Scientist: The target is a STAS/SEC14 domain-containing protein from Hyphomicrobiales.

Target sequence: MISFSIRGDGIIHLHLCPPYAETDEESYLAALDRIGEIERPYAMVVDISGHVHLSREGELRQAAWAKRTRTQISAHCLAVALVRETPNPRSQQSFSRLWNIPVHVTSDSDEAMRFATGHLPASGKRP

Starting binder: SLSKEELTEKYYKEFLLLAKDYEKKGDIELAFLAYYFILEIKDVGAEKVYKEASSIFEEARAKN

This is the structural model for those sequences.
Amino acid sequence: MISFSIRGDGIIHLHLCPPYAETDEESYLAALDRIGEIERPYAMVVDISGHVHLSREGELRQAAWAKRTRTQISAHCLAVALVRETPNPRSQQSFSRLWNIPVHVTSDSDEAMRFATGHLPASGKRP
Amino acid sequence: SLSKEELTEKYYKEFLLLAKDYEKKGDIELAFLAYYFILEIKDVGAEKVYKEASSIFEEARAKN
Repeated sequence: MISFSIRGDGIIHLHLCPPYAETDEESYLAALDRIGEIERPYAMVVDISGHVHLSREGELRQAAWAKRTRTQISAHCLAVALVRETPNPRSQQSFSRLWNIPVHVTSDSDEAMRFATGHLPASGKRP
Repeated sequence: SLSKEELTEKYYKEFLLLAKDYEKKGDIELAFLAYYFILEIKDVGAEKVYKEASSIFEEARAKN
């Protein structure tokens, strides 16, 4: 099951959870395409549970998306929070370095939402 | 010393092995990152990518 939402305050919420269906890969990749088109400030909360499997083609499409959008993400995405059942600190270090933005990995979805929301601008444009 | 082409092939294989290992462990986000660097090697060259990624993937590889 793939849930994708864009809040009015600039929070992107992407939730991947069991049970997984055959159509979920295309839904996930379509959500990535939507994120890559955003040209205004936002922050992401990505919540992943269970074992997610992408096809070889899906993994390459995801990687190509990241390569194509790296500059867009670095310029517009203000923070990423990743929610996992078993958080891996290496993911935090890796993606923080990739995009040069704050990244937080946690098992607590409320903590992730506070982190992402805390990086959104309260009232002004960024320099 | 290795040629530019030989070094590129070496790092391509290293990142591919890391990607497959992370897939097997269910670390989809780190597998995604390994595939990202594979694509970057083709565009900007292996030396630049390796310096950027080495601490992350060498440490992960050492734990395996």

All structures and outcomes here are computed predictions, not measurements.

Is editing the binder with E29→Y and D43→Y harmful or helpful?

Colleague: Harmful, the predictions suggest, so the start remains our reference. Both acids sit on the binder's second helix: E29 forms a salt bridge with target R84 and a hydrogen bond with S91, while D43 pairs with target K67. Tyrosines cannot replace those charges, and no reliable pose emerges.

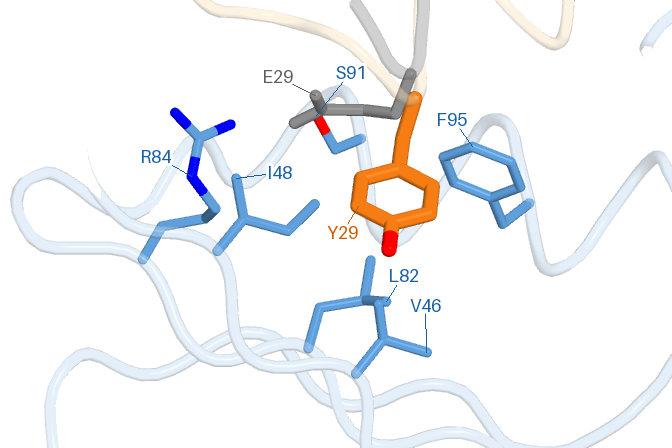
E29→Y near target L82, R84, S91 and F95, with the old side chain gray, the new one orange and target residues blue. Here and below, any dashes link polar atoms that lie close in one sampled model; the text follows the consensus of the predictions, so the two can differ.

Scientist: Would you class L30→F with A60→L as affinity-enhancing, affinity-reducing or neutral?

Colleague: Affinity-reducing, as modelled. L30 rests against target R90 and S91, and A60, on the third helix, grazes R90. Larger side chains may crowd that patch, though the variant's placement is too uncertain to tell.

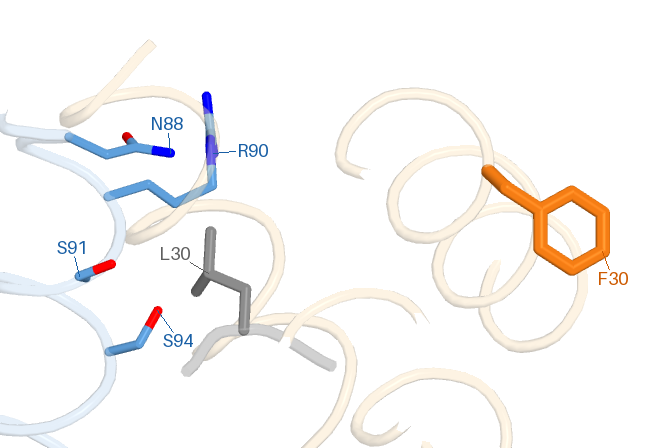
L30→F, overlaid on the earlier pose, beside target N88, R90, S91 and S94.

Scientist: Where does E23→R with Y35→R land relative to the reference?

Colleague: Above it in predicted binding, so it becomes the reference. Binder E23, on the first helix, lies near the like-charged target E59, to which Y35 hydrogen-bonds. Both arginines form salt bridges with that glutamate, and R35 also packs against target L60. Turning repulsion into attraction plausibly outweighs their closeness to positive target R56 and the loss of binder E29's hydrogen bond to S91.

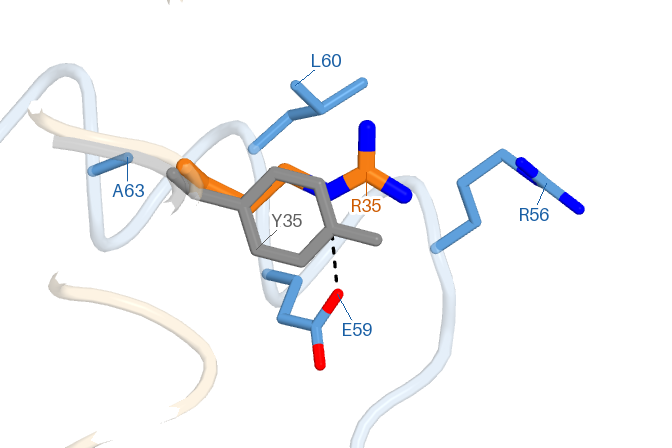
Y35→R among target R56, E59, L60 and A63.

Scientist: Is A31→I with L39→V better, worse or a tie?

Colleague: Worse, by prediction, with no dependable pose. In the second helix, A31 just brushes target E59, while L39 lies against target A63, A64 and K67. Valine has less reach, and both replacements are beta-branched, which helices tend to dislike.

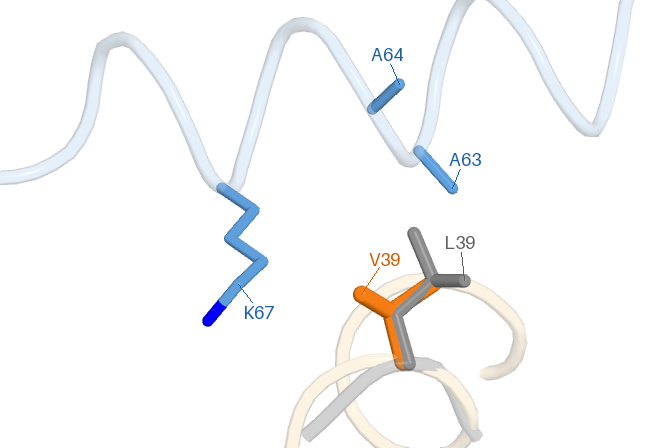
L39→V beside target A63, A64 and K67.

Scientist: Do L39→Q and E40→A make the binder less effective?

Colleague: Yes, it is expected to be less effective, and its position is unresolved. Glutamine brings a polar group to leucine's spot beside the target's alanines, while alanine removes an acid in slight contact with target K67. Either could matter.

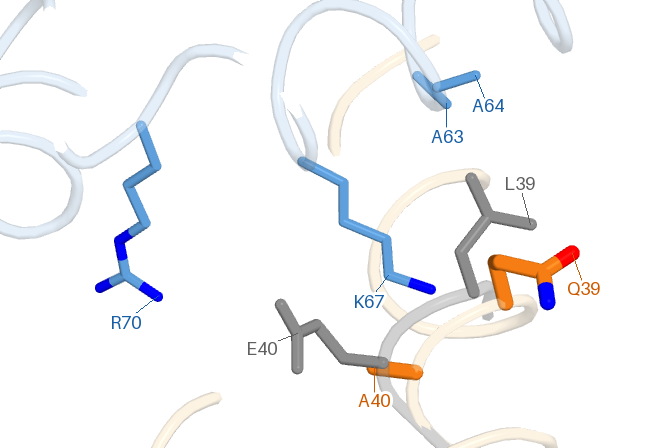
L39→Q and E40→A near target A63, A64, K67 and R70.

Scientist: After R35→E and L39→N, does the binder attach better?

Colleague: No, it is predicted to attach less well. There is no trustworthy pose, but glutamate would repel target E59 where arginine attracts it, and asparagine is a short, polar substitute for leucine against target A63 and A64.

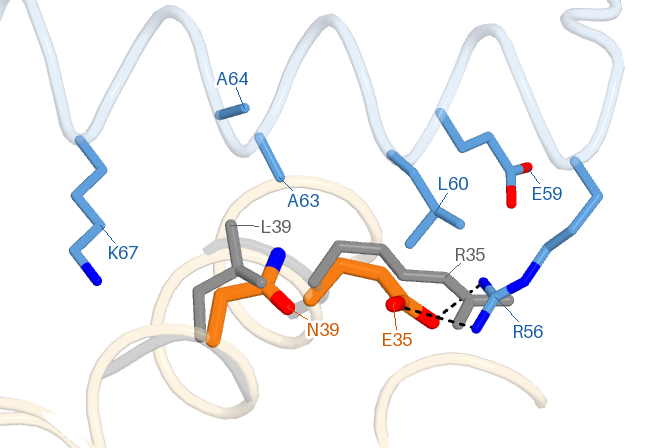
R35→E and L39→N with target R56, E59, L60, A63, A64 and K67.

Scientist: Do K25→G and D27→Q help or harm?

Colleague: They apparently help predicted binding, and this step gives a new reference. In the loop between the first two helices, K25 and D27 only skim the target. G25 has no lasting contact, but Q27 hydrogen-bonds to target N88, and binder R35 gains packing on target A63. The longer side chain may reach better, or glycine may ease the turn.

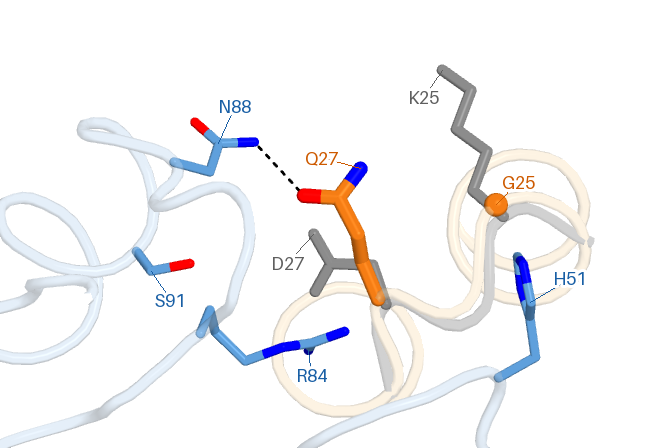
D27→Q and K25→G near target H51, R84, N88 and S91.

Scientist: How would you classify E29→A with D43→L for affinity?

Colleague: Strongly affinity-reducing in the prediction, without a settled pose. As in the first step, the salt bridges to target R84 and K67 are removed together, so their contributions cannot be separated. Alanine is also probably too small to match E29's packing against target L82 and F95.

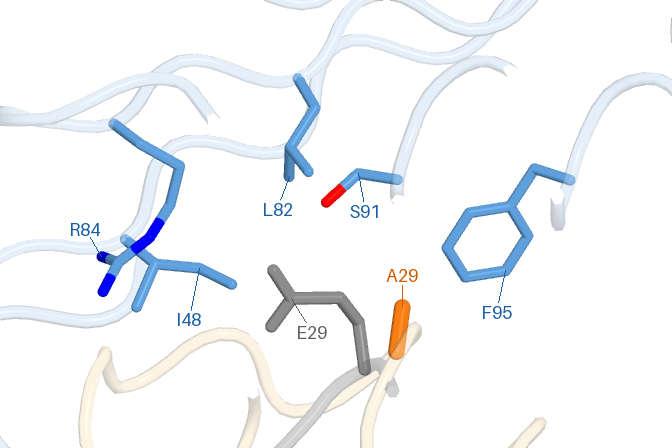
E29→A among target I48, L82, R84, S91 and F95.

Scientist: Where does A19→L with L30→A stand against the reference?

Colleague: Far below it, as computed, and no clear pose forms. A19, on the first helix, hardly meets target E59, so leucine may not fit there. L30 now packs against target N88 and S91, contacts that alanine would likely give up.

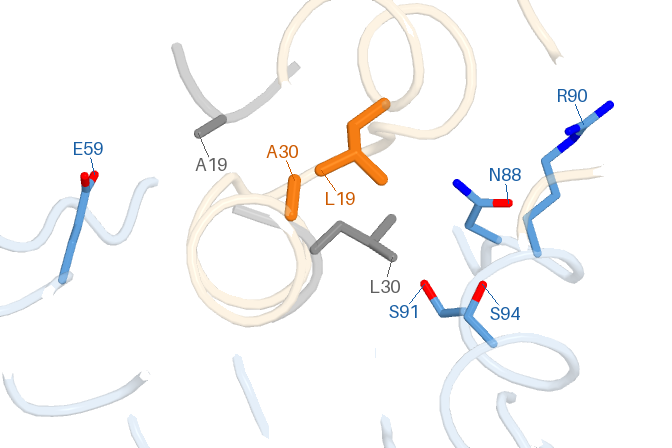
L30→A and A19→L with target E59, N88, R90, S91 and S94.

Scientist: Better, worse or a tie for D43→W with E52→Y?

Colleague: Much worse, the predictions say. D43 pairs with target K67, and E52, on the third helix, with target R70. Bulky neutral rings presumably suit this positive patch less than acids do, although the new arrangement is uncertain.

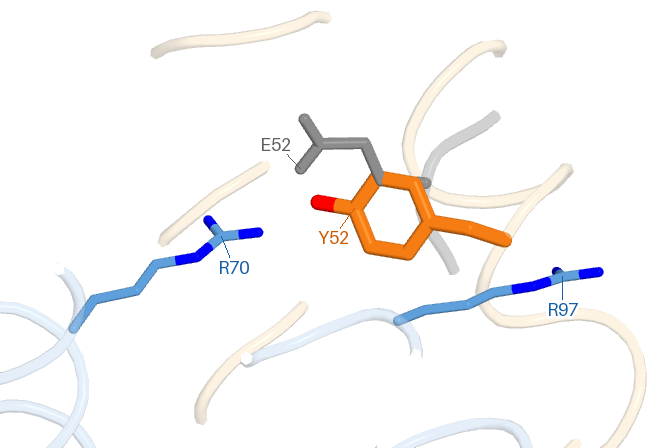
E52→Y near target R70 and R97.

Scientist: Do Y36→K and L39→K reduce the binder's effectiveness?

Colleague: Yes, sharply, by prediction, leaving no credible pose. Y36 packs against target A63, A66, K67 and L98 and hydrogen-bonds to R70, with L39 covering the neighbouring surface. Lysines would put charge against nonpolar residues and near the target's own positive ones.

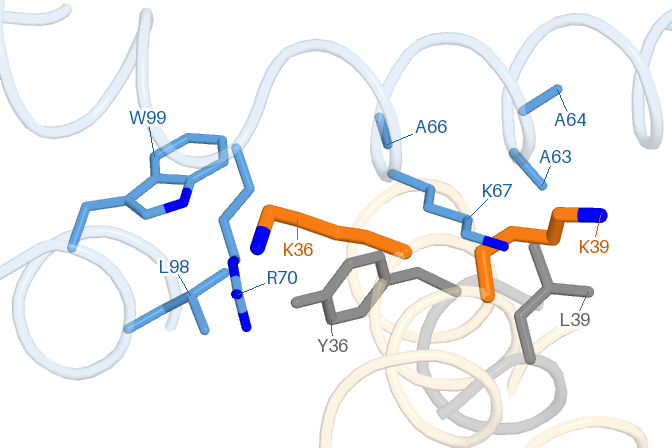
Y36→K and L39→K among target A63, A66, K67, R70 and L98.

Scientist: Does the binder hold on better with R35→F and I56→V?

Colleague: No, its predicted hold is far weaker and its placement unclear. Phenylalanine might pack on target L60 and A63 as R35 does, but cannot form the salt bridge to target E59. I56, on the third helix, only grazes target S94, though shortening it could affect the binder's fold.

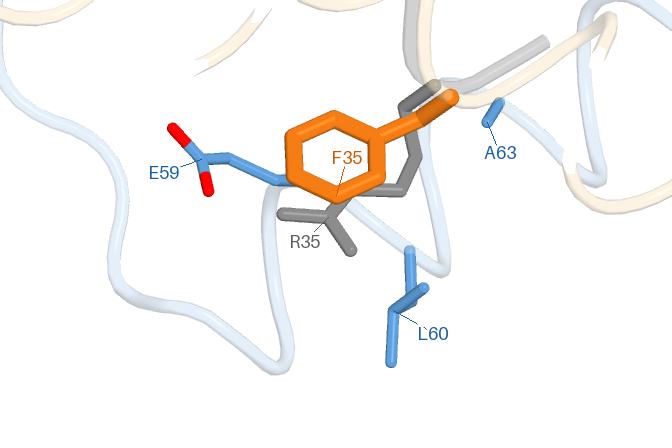
R35→F beside target E59, L60 and A63.

Scientist: Is E29→K with R35→A helpful or harmful?

Colleague: Very harmful to modelled binding, with no convincing pose. Lysine would face target R84 with a like charge, and alanine abandons the pairing with target E59. Both changes plausibly contribute.

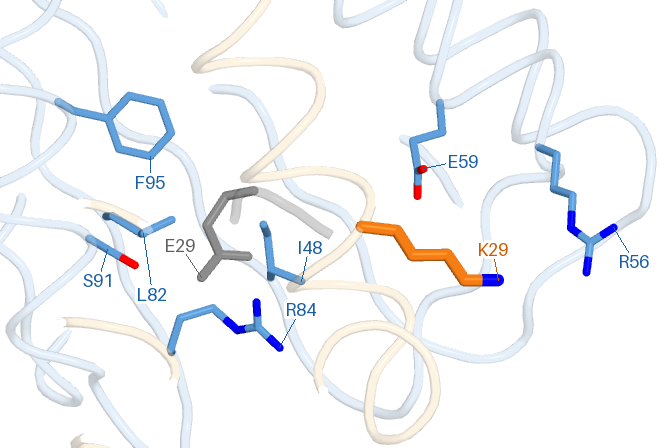
E29→K, overlaid on the earlier pose, near target L82, R84, S91 and F95.

Scientist: Do R23→E and S55→E enhance affinity, reduce it or leave it alone?

Colleague: They reduce predicted affinity. Position 23 trades its salt bridge with target E59 for the original repulsion. On the third helix, S55 hydrogen-bonds to target R90 and S94, whereas E55 merely brushes target R97. Binder R35 also loses its packing on target L60 and A63, and small gains elsewhere seem not to compensate.

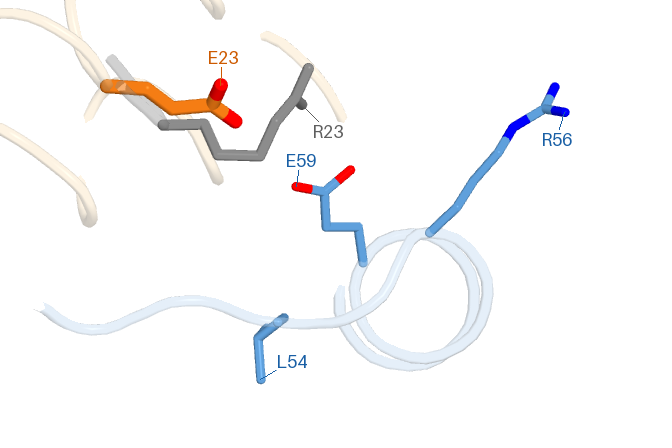
R23→E near target L54, R56 and E59.

Scientist: Where does E40→W with E58→D fall relative to the reference?

Colleague: Far below it in the predictions, lacking a reliable pose. E40 now forms a salt bridge with target K67, which tryptophan cannot do. E58, on the third helix, has only a glancing contact with target R90, so losing E40 is the likelier cause, though unproven.

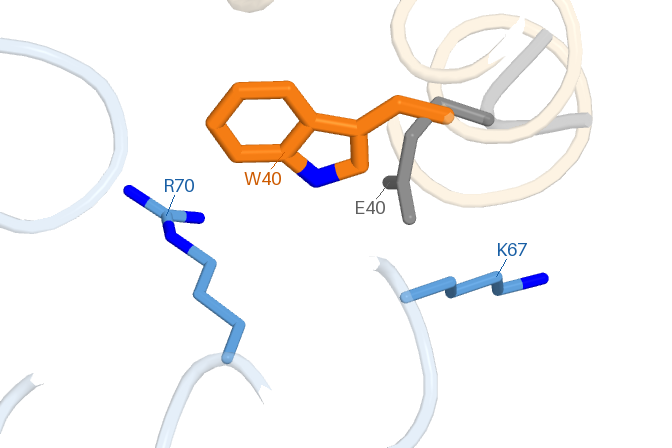
E40→W beside target K67 and R70.

Scientist: Would you tag Q27→E with K42→L better, worse or a tie?

Colleague: Far better, as predicted, and it becomes the reference. E27 exchanges glutamine's hydrogen bond to target N88 for packing against target R84, where a negative charge may be welcome. Position 42 has no persistent target contact before or after. The binder shifts: its E14 forms a salt bridge with target R97, and its L17 and L18 pack on target R90, while R23 loses its bridge to target E59. The newly engaged first helix may explain the gain, but which edit drives the shift is unknown.

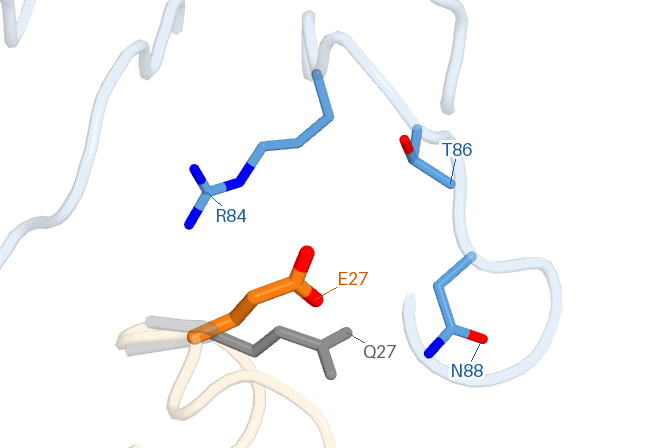
Q27→E near target R84, T86 and N88.

Scientist: Is the binder less effective with K10→A and E40→R?

Colleague: Yes, far less, as modelled. Position 10, on the first helix, makes no regular target contact either way. E40 bridges target K67 and R70, while R40 packs on K67 and sits near the like-charged R70. The pose moves, and binder E14, L17 and L18 lose their contacts, though R23 regains target E59. Charge reversal is the likelier explanation.

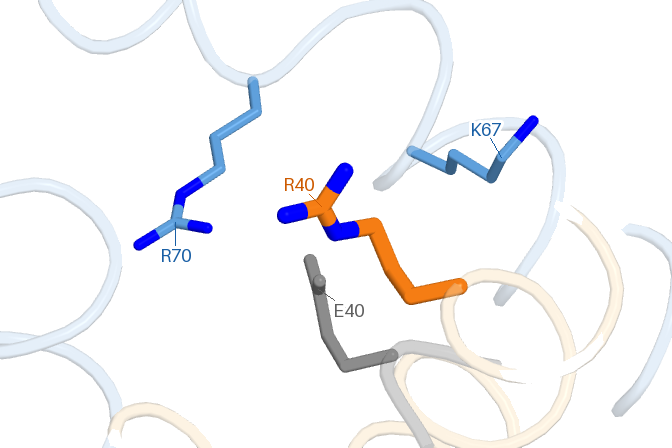
E40→R beside target K67 and R70.

Scientist: Does attachment improve after F37→T and K48→E?

Colleague: No, predicted attachment is much poorer, with no definite pose. Neither F37, on the second helix, nor K48, on the third, steadily touches the target, so contacts don't explain it. Losing phenylalanine might weaken the binder's core.

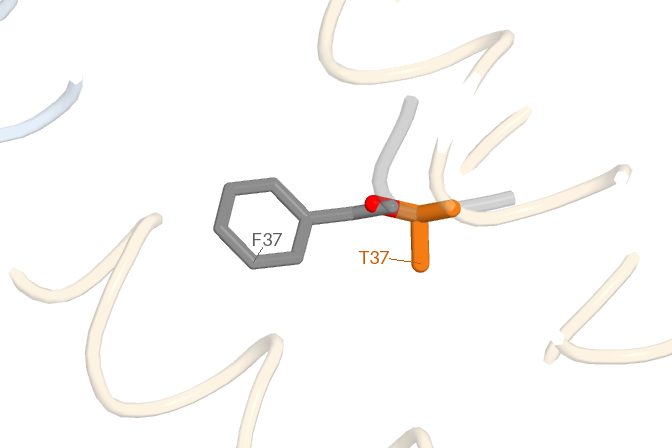
F37→T, with no target residue close enough to draw.

Scientist: Which design is best overall?

Colleague: The current reference, predicted to bind far better than the start, with a confidently modelled interface. It carries E23→R, K25→G, D27→E by way of Q, Y35→R and K42→L.

Final binder: SLSKEELTEKYYKEFLLLAKDYRKGGEIELAFLARYFILEILDVGAEKVYKEASSIFEEARAKN

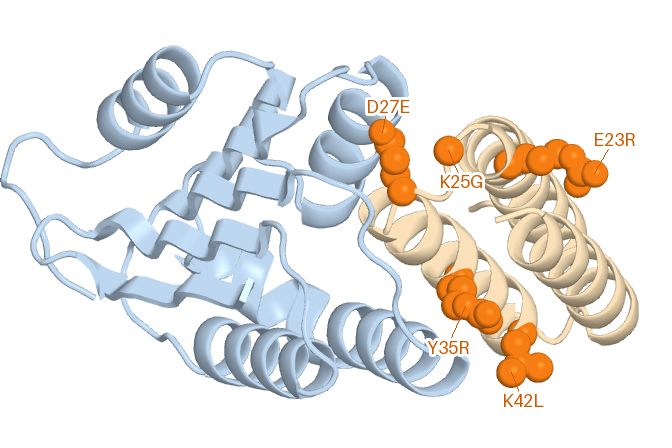
The whole final complex, with the target pale blue, the binder pale orange and side chains that differ from the start as orange spheres.

Scientist: What does this target want from a binder?

Colleague: The predictions favor a helix with nonpolar packing flanked by matched charges. Binder I28, F32, L33, Y36 and L39 cover a surface including target V52, A63, A66, F95 and L98. Acids suit binder position 29, paired with target R84, and positions 40 and 43, facing target K67 and R70. Arginine at 35 pairs with target E59. The best pose also uses the binder's E27 against target R84, its E14, L17, L18 and D21 around target R90 and R97, and its E58 and R61 at target R56 and E59.

The predictions argue against removing or reversing the acids at 29, 40 and 43 or the charge at 35, making 39 shorter or polar, or assuming that residues away from the interface are free to change. Since edits come in pairs, these preferences for individual positions remain inferences.